Shaping a nanobody around a helix and its neighbouring loops

An isoleucine sat on one of the target's helices, covered by a leucine, a histidine and a phenylalanine from the starting nanobody. Around this greasy spot, the target's loops offered aspartates and a cysteine. The target was the 52 kDa repressor of the inhibitor of the protein kinase-like isoform X2 from Galerucinae, or possibly one domain of it.

Target sequence: MVFKCCVNGCNNYNKDAQMHIFPKDRALYDIWINKIDREDLKVKPMDRVRKSYRICTIHFGSKARYVGLRNKSTLKCDAIPSLFPNTVHRREG

Starting nanobody: QVQLQESGGGLVQAGGSLRLSCAASGSTSSISSMGWYRQAPGKQRELVAHSFRIYPDYYADSVKGRFTISRDNAKNTVYLQMNSLKPEDTAVYYCNAIVFKSYDYSESYWGQGTQVTVSS

Backbone model:
Amino acid sequence: MVFKCCVNGCNNYNKDAQMHIFPKDRALYDIWINKIDREDLKVKPMDRVRKSYRICTIHFGSKARYVGLRNKSTLKCDAIPSLFPNTVHRREG
Amino acid sequence: QVQLQESGGGLVQAGGSLRLSCAASGSTSSISSMGWYRQAPGKQRELVAHSFRIYPDYYADSVKGRFTISRDNAKNTVYLQMNSLKPEDTAVYYCNAIVFKSYDYSESYWGQGTQVTVSS
Repeated sequence: MVFKCCVNGCNNYNKDAQMHIFPKDRALYDIWINKIDREDLKVKPMDRVRKSYRICTIHFGSKARYVGLRNKSTLKCDAIPSLFPNTVHRREG
Repeated sequence: QVQLQESGGGLVQAGGSLRLSCAASGSTSSISSMGWYRQAPGKQRELVAHSFRIYPDYYADSVKGRFTISRDNAKNTVYLQMNSLKPEDTAVYYCNAIVFKSYDYSESYWGQGTQVTVSS
């Protein structure tokens, strides 16, 4: 299946970068949803978003990832996306 | 395995301030982040603020500049300083702790909630 990263301004597909599913913990899921600035996803059921949408690895800093043994990036259980084309600083003013 | 106890809610006039506290007990070394949600009558629960060990604190747009989250790690306690309160901030405020359970699995624990009422 082909996934495009759901972050606005990101043009990566699953062939370009590793893709990550949203967390199944509701509180951590809410944090991710609020970080990615996608209002249309906020109104969808969590199960629907987890099935159909992905965030690529470039949006996670080194502190959110384990160093991959086979050049793969594995997210820590408390990983939060933090790196975006339009950073929180620009949006916050 | 983690128990959360909120305190500090109450009734306050618009423009006033309150400080919420949430003390964690039990298996607190596995807590990765703590924060606050709120739910107004007839509305969905919403994320207000979350404090992380290794990331900048998160604030909902509606509270930025007015609310400040902080932690006292020695007491396993998170605080929410709420300034310039508005009637729209009236809600039950719930403490949340996200607990590291395994390599790729985390789980939430919730407090019982504390009522904040802001009168105009």

All structures and outcomes here are computed predictions, untested by experiment. Numbering runs sequentially along each chain, without an antibody scheme. Each step applied its swaps to the running best and was compared with it.

The first step was D104L/S108Y, in the binder's CDR3 loop. Asp104 had no consistent partner, while Ser108 hydrogen-bonded to target Asp25 through backbone and side chain. Predicted binding was weaker. The variant could not be placed reliably, perhaps because tyrosine was too large to take over serine's bonding.

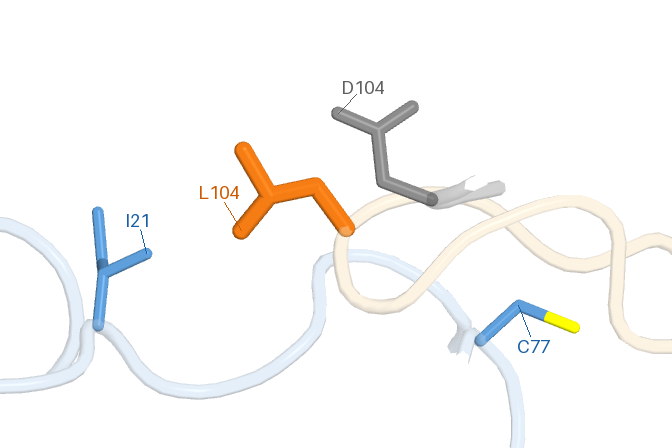
D104L overlaid on the earlier pose near target Ile21 and Cys77, with the old side chain gray, the new one orange and target residues blue. Here and below, any dashes link polar atoms that lie close in one sampled model; the description keeps to bonds found in a majority of the models.

F100Y/S106D also changed CDR3, where Phe100 rested against target Cys77 and Ser106 grazed Asp25, Leu28 and Cys77. The pair was predicted to be harmful. No dependable pose emerged, but an added acid near target Asp25 could have been repelled.

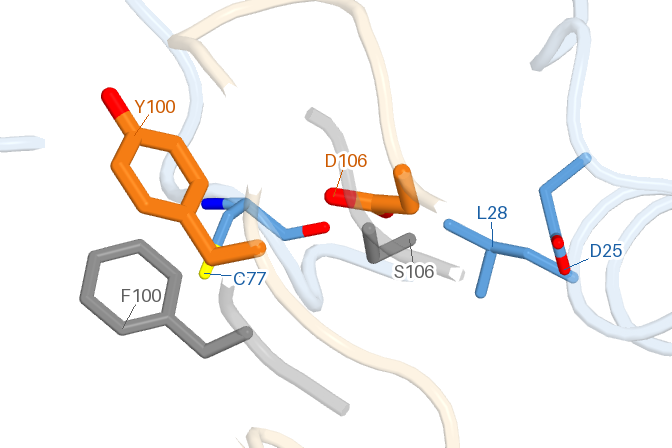
F100Y/S106D beside target Asp25, Leu28 and Cys77.

In S32K/F100I/Y103I, the outgoing CDR1 serine touched target Asp78, the phenylalanine touched Cys77, and the tyrosine lay against Tyr66 and Thr74. Predicted binding was essentially unchanged, so the starting design stayed. Binder Lys32 and Ile100 kept the old partners, while Ile103 only brushed target Tyr66 and Cys77. Neither aromatic ring appeared essential.

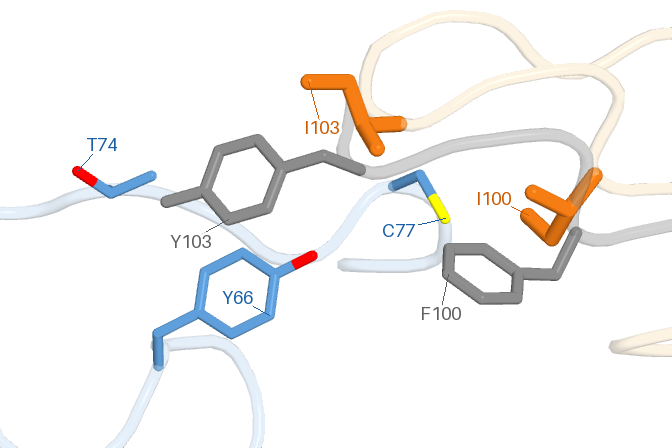
F100I/Y103I with target Tyr66, Thr74 and Cys77.

N96D/S106Y replaced lightly engaged CDR3 residues, Asn96 near target Ala27 and Ser106 near Asp25, Leu28 and Cys77. Predicted binding was reduced, and the pose became uncertain. Either the new charge or the bulky ring may have fitted poorly.

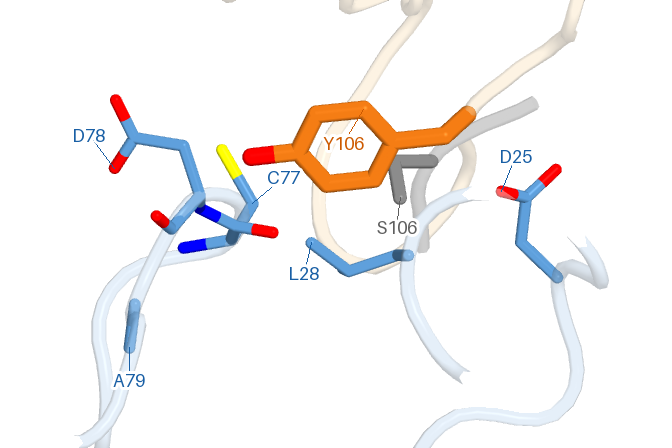
S106Y among target Asp25, Leu28, Cys77 and Asp78.

Next came Y58N/I98N. Tyr58 in CDR2 leaned on target Asn34 and hydrogen-bonded to it, and Ile98 in CDR3 covered target Ala27 and Leu28. The swaps were predicted to diminish binding. There was no trustworthy pose, though small, polar asparagines would plausibly cover the helix less well.

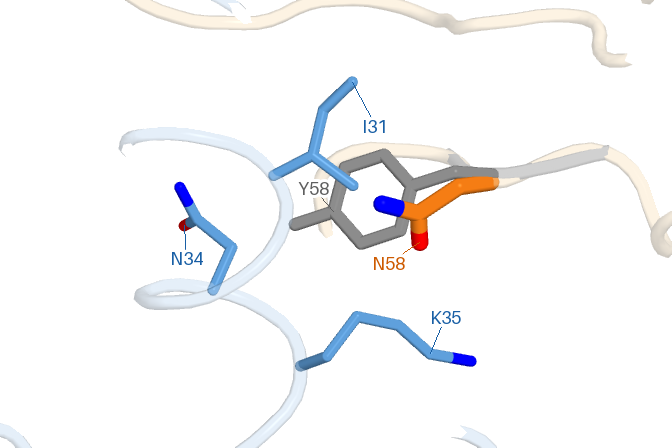
Y58N overlaid on the earlier pose, with target Ile31, Asn34 and Lys35.

Y103K/S106P exchanged the tyrosine lying on target Tyr66 and Thr74 and the serine skimming Asp25, Leu28 and Cys77. Predicted binding was stronger, and this became the running best. Binder Lys103 found no steady partner, but Pro106 settled against target Asp25 and Leu28. Proline offers a compact nonpolar ring and stiffens a loop, which may explain the gain, although neither swap was tested alone.

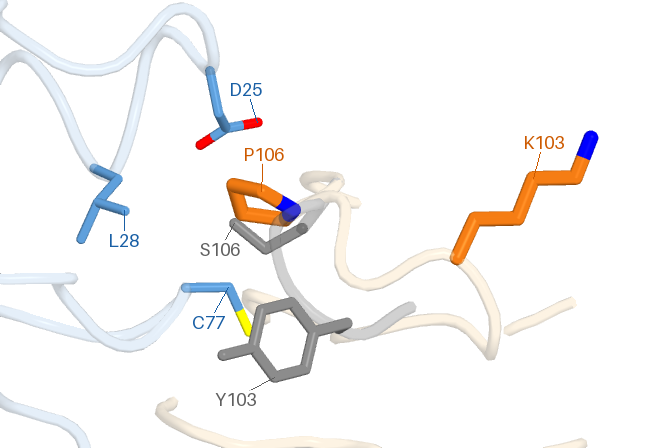
Y103K/S106P near target Asp25, Leu28 and Cys77, with the old binder overlaid on the new pose.

F100N/P106K/S108H altered the binder's Phe100, now against target Cys77 and Asp78, its new proline on Asp25 and Leu28, and its serine bonded to Asp25. Predicted binding was much weaker. The pose was unresolved, possibly because nonpolar packing and hydrogen bonding were disturbed together.

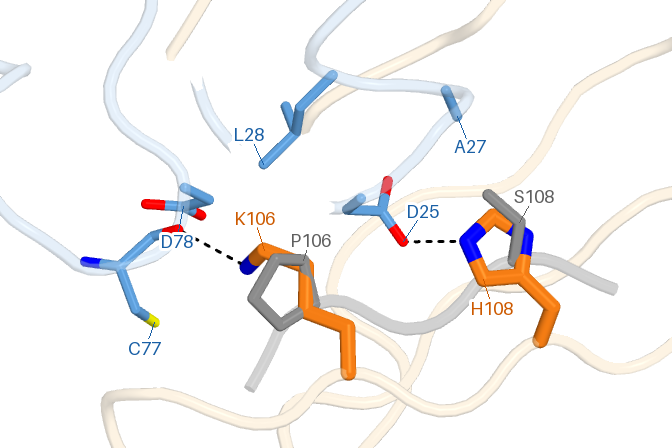
P106K/S108H beside target Asp25, Ala27, Leu28 and Cys77.

I54L/F100V involved Ile54 in CDR2, which touched target Lys63 and bonded to it through the backbone, and Phe100, on target Cys77 and Asp78. The modelled interface improved, and both swaps were carried forward. The new residues kept those contacts, while binder Ser32, Tyr55 and Pro106 gained packing against target Asp78, Lys63 and Cys77, respectively. The reshaped side chains may have let the loops sit closer.

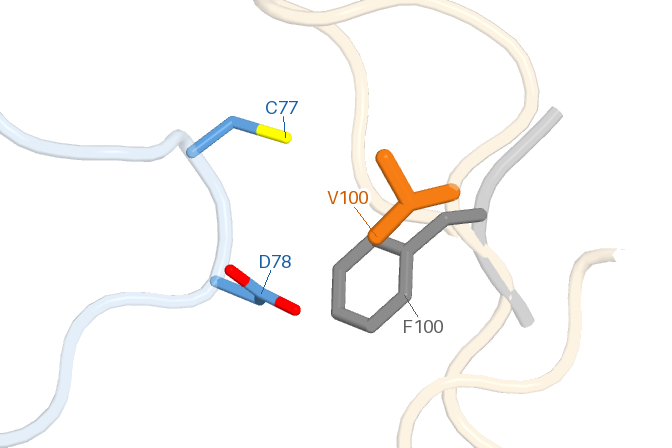
F100V against target Cys77 and Asp78.

Before S32N/P106K, binder Ser32 touched and hydrogen-bonded to target Asp78, and Pro106 lay against target Leu28 and Cys77. This step was predicted to be very harmful, and it left no reliable pose. A flexible, charged lysine seemed a poor match for the proline's nonpolar neighbours, though the asparagine may also have contributed.

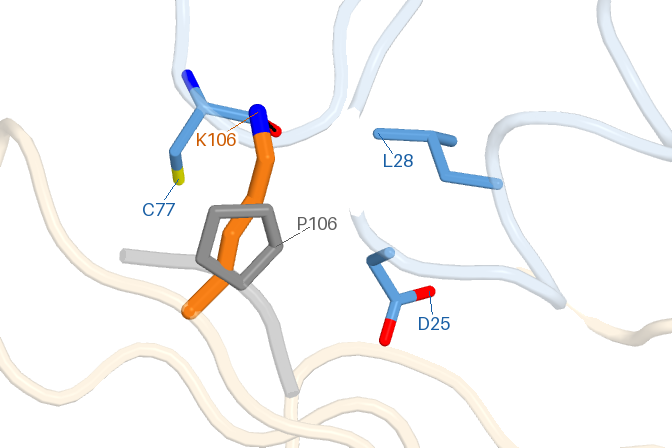
P106K with target Asp25, Leu28 and Cys77.

Y58K/N96L replaced the tyrosine bonded to target Asn34 and the asparagine grazing Ala27. The modelled interface deteriorated sharply. Binder Lys58 touched target Asn34 and Lys35 and bonded to the Asn34 backbone, Leu96 met target Ala27, and Tyr55 gained bonds to the target backbone at Lys63 and Ala64. However, binder Ser32, Tyr37 and Leu47 lost their packing against Asp78, Ala27 and Ile31. Those losses may have outweighed the new bonds.

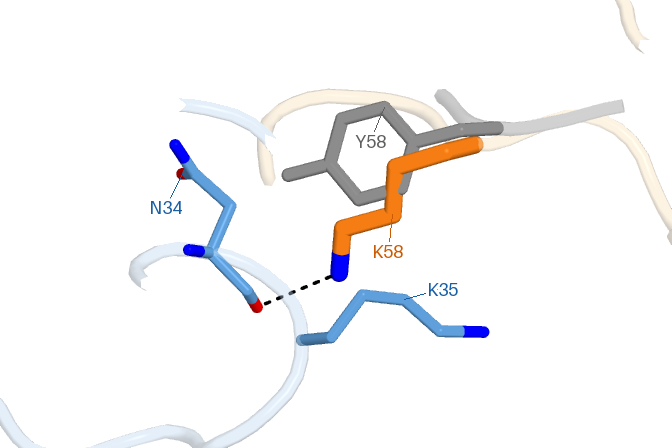
Y58K beside target Asn34 and Lys35.

F52T/V100Q/K103S spanned CDR2 and CDR3. Phe52 bridged target Ile31 and Ile80, Val100 met target Cys77 and Asp78, and the Lys103 backbone by now bonded to target Tyr66. Predicted binding was greatly reduced. No clear pose formed, and the loss of hydrophobic cover at binder positions 52 and 100 was a plausible cause.

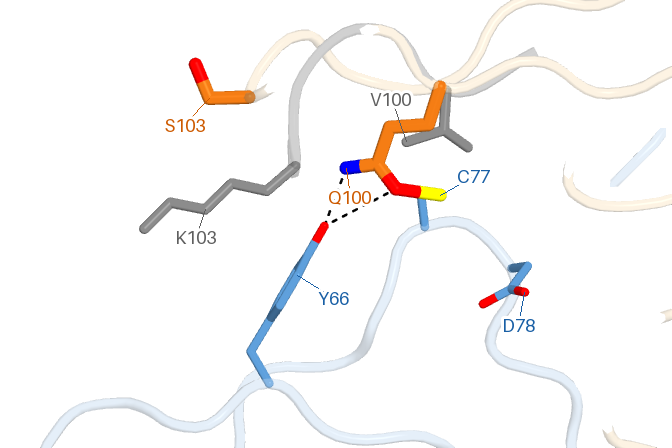
V100Q/K103S with target Tyr66, Cys77 and Asp78.

P56A/Y58F/S108K changed a CDR2 proline with no regular partner, along with the tyrosine bonded to target Asn34 and the serine bonded to Asp25. The combination was predicted to diminish binding severely. The binder's placement was uncertain, so the cause was too, but offering target Asp25 an opposite charge was evidently not enough.

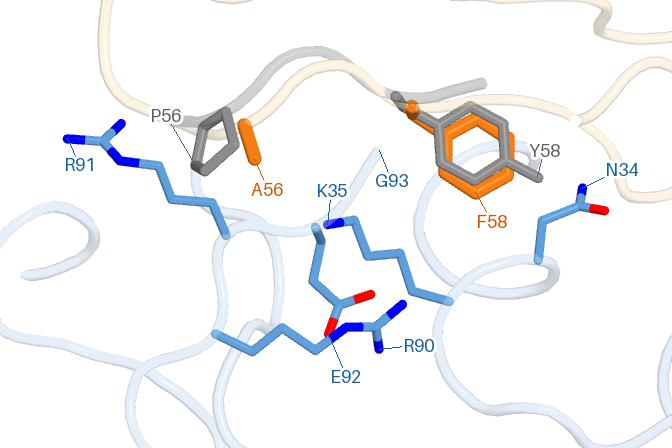
P56A/Y58F near target Asn34, Lys35 and Arg90 through Gly93.

In Y55F/N96D, the binder's Tyr55 had touched target Lys63 and Ile80 and bonded to the Ile80 backbone, while Asn96 just reached target Ala27. Predicted binding was far weaker. Phe55 contacted target Lys63, Ala64 and Ile80 without that bond, Asp96 remained marginal, and binder Leu54 lost its packing against Lys63. The missing hydroxyl, the added charge or both could have been responsible.

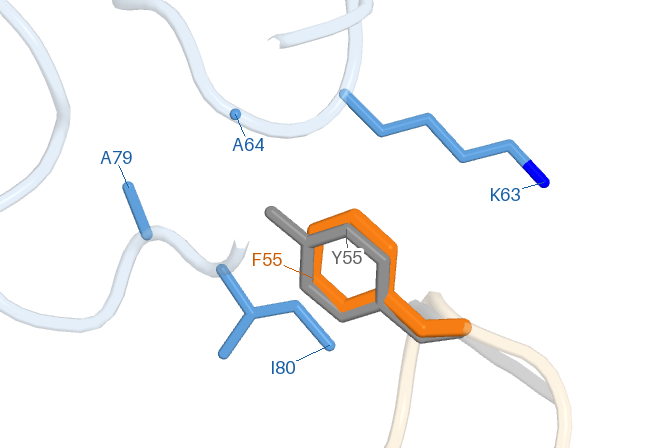
Y55F among target Lys63, Ala64, Ala79 and Ile80.

H50N/Y55G changed the same tyrosine together with His50, a CDR2 residue resting on target Ile31. The modelled interface deteriorated greatly. Asn50 still reached Ile31, but Gly55 had no lasting contact, and binder Leu54 lost both its bond and its packing with target Lys63. The ring at position 55 probably helped support its neighbour.

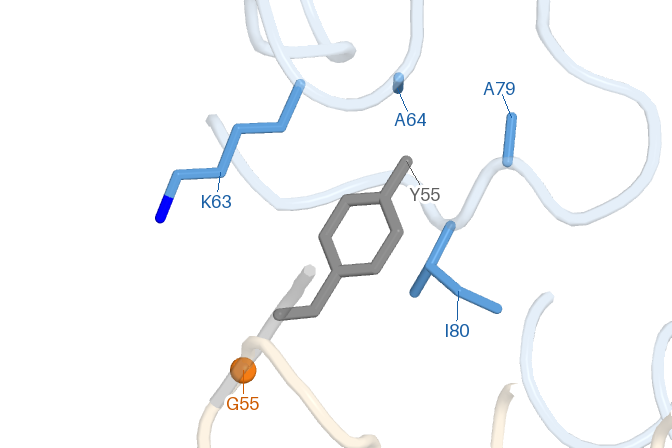
Y55G with target Lys63, Ala64, Ala79 and Ile80.

K103G/S108L swapped the lysine whose backbone bonded to target Tyr66 and the serine that held Asp25. Predicted binding was sharply reduced, with no convincing pose. Leucine's side chain cannot hydrogen-bond to an aspartate, and glycine may have loosened the loop.

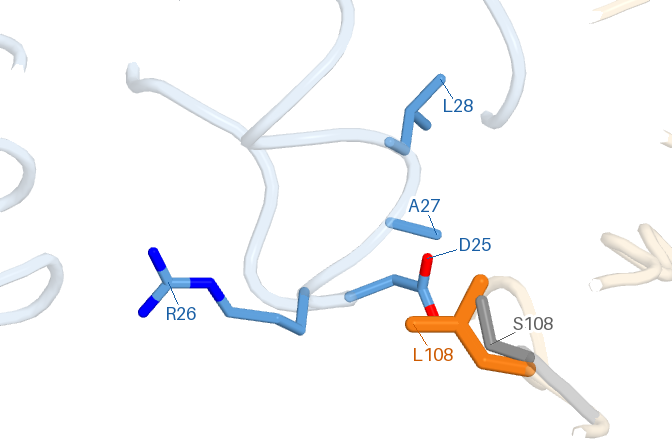
S108L overlaid on the earlier pose, beside target Asp25 through Leu28.

Y55W/S108F replaced the tyrosine at target Lys63 and Ile80 and the serine at Asp25. The pair was predicted to be highly harmful. The model gave no dependable arrangement, but both new side chains were larger and may have crowded sites where hydroxyls had bonded.

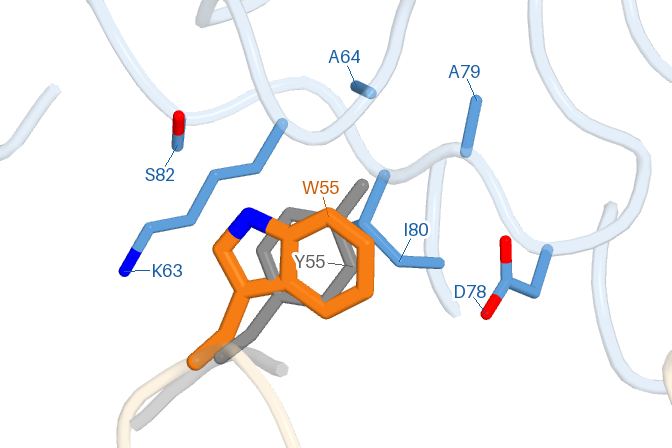
Y55W among target Lys63, Ala64, Ile80 and Ser82.

K103M/S108H revisited the binder residues bonded to target Tyr66 and Asp25. Predicted binding was much weaker, and the pose was again unsettled. Every replacement of binder Ser108 had now accompanied a loss, suggesting that a small hydroxyl suited this spot, although other swaps were always present.

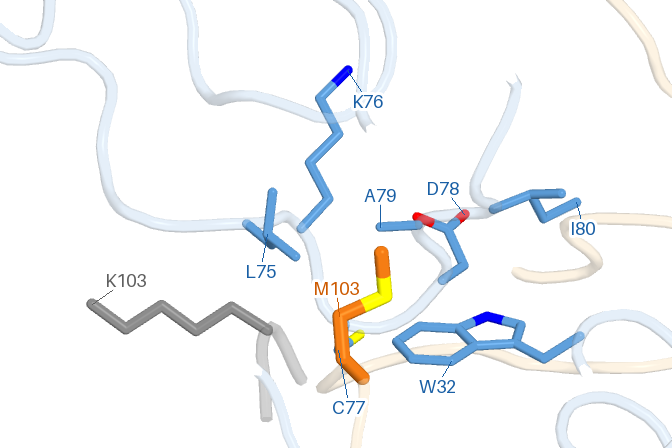
K103M overlaid on the earlier pose, near target Trp32 and Leu75 through Ile80.

L54F/P56I/Y58F lay entirely in CDR2. Leu54 had touched and backbone-bonded to target Lys63, Pro56 had no stable contact, and Tyr58 had bonded to target Asn34. The swaps were predicted to boost binding and joined the running best. Phe54 stayed against Lys63, Ile56 reached target Arg91, Glu92 and Gly93, and Phe58 lay on target Asn34 and Lys35. Broader packing, possible even along the carbon stretches of polar residues, apparently outweighed the lost hydrogen bonds. Y58F had also appeared in P56A/Y58F/S108K, so its companions were the likelier cause of that earlier loss.

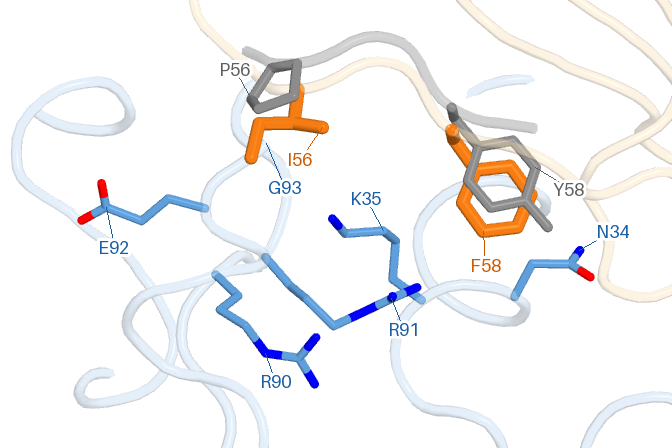
P56I/Y58F near target Asn34, Lys35 and Arg90 through Gly93.

S32A/F58I changed the serine bonded to target Asp78 and the phenylalanine on Asn34 and Lys35. Predicted binding was reduced. Ala32 touched Asp78 without the bond, Ile58 met target Ile31 instead, and binder Tyr55 and Ile56 lost contact with target Ser82 and Glu92, respectively. Losing either the hydroxyl or the ring could have mattered.

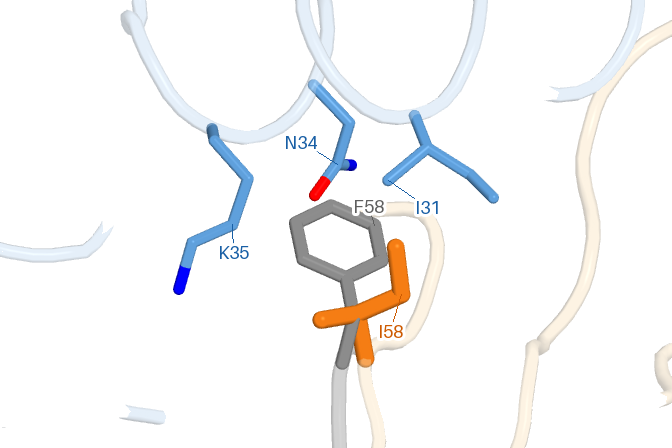
F58I with target Ile31, Asn34 and Lys35.

The best design overall carried I54F/P56I/Y58F/F100V/Y103K/S106P. Its predicted binding was far stronger than that of the starting nanobody, and its interface was modelled with confidence.

Final sequence: QVQLQESGGGLVQAGGSLRLSCAASGSTSSISSMGWYRQAPGKQRELVAHSFRFYIDFYADSVKGRFTISRDNAKNTVYLQMNSLKPEDTAVYYCNAIVVKSKDYPESYWGQGTQVTVSS

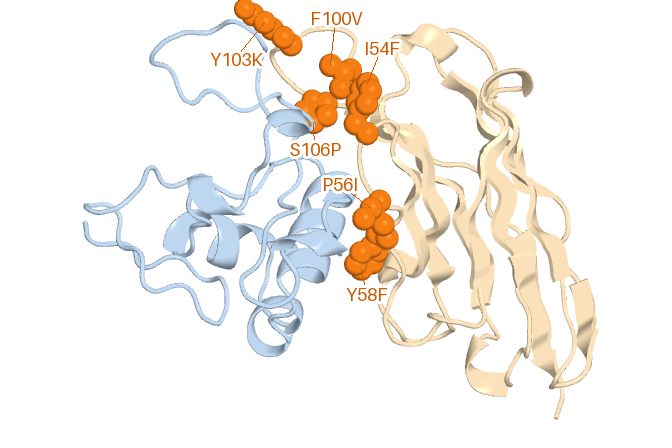
The whole final complex, with the target pale blue, the binder pale orange and side chains that differ from the start as orange spheres.

The predictions favored hydrophobic cover over the target's helix. Binder Leu47, His50 and Phe52 surrounded target Ile31, while binder Tyr37, Ile98 and Trp110 gathered at target Ala27. In CDR2, they favored an aromatic ring at 58 against target Asn34 and Lys35, tyrosine at 55 against Lys63 and Ile80, and nonpolar side chains at 54 and 56 for Lys63 and the target's tail. In CDR3, compact Val100 and Pro106 suited the patch around target Cys77 and Leu28, while position 103 did not need a ring. Serines at binder positions 32 and 108 supplied hydrogen bonds to target Asp78 and Asp25.

Because swaps always came in groups, the warnings are inferences. The predictions favored avoiding larger residues at binder position 108, charge or bulk at 106, polar replacements at 52, 98 and 100, an acid at 96, any of the tested substitutes for Tyr55, and removal of the ring at 58.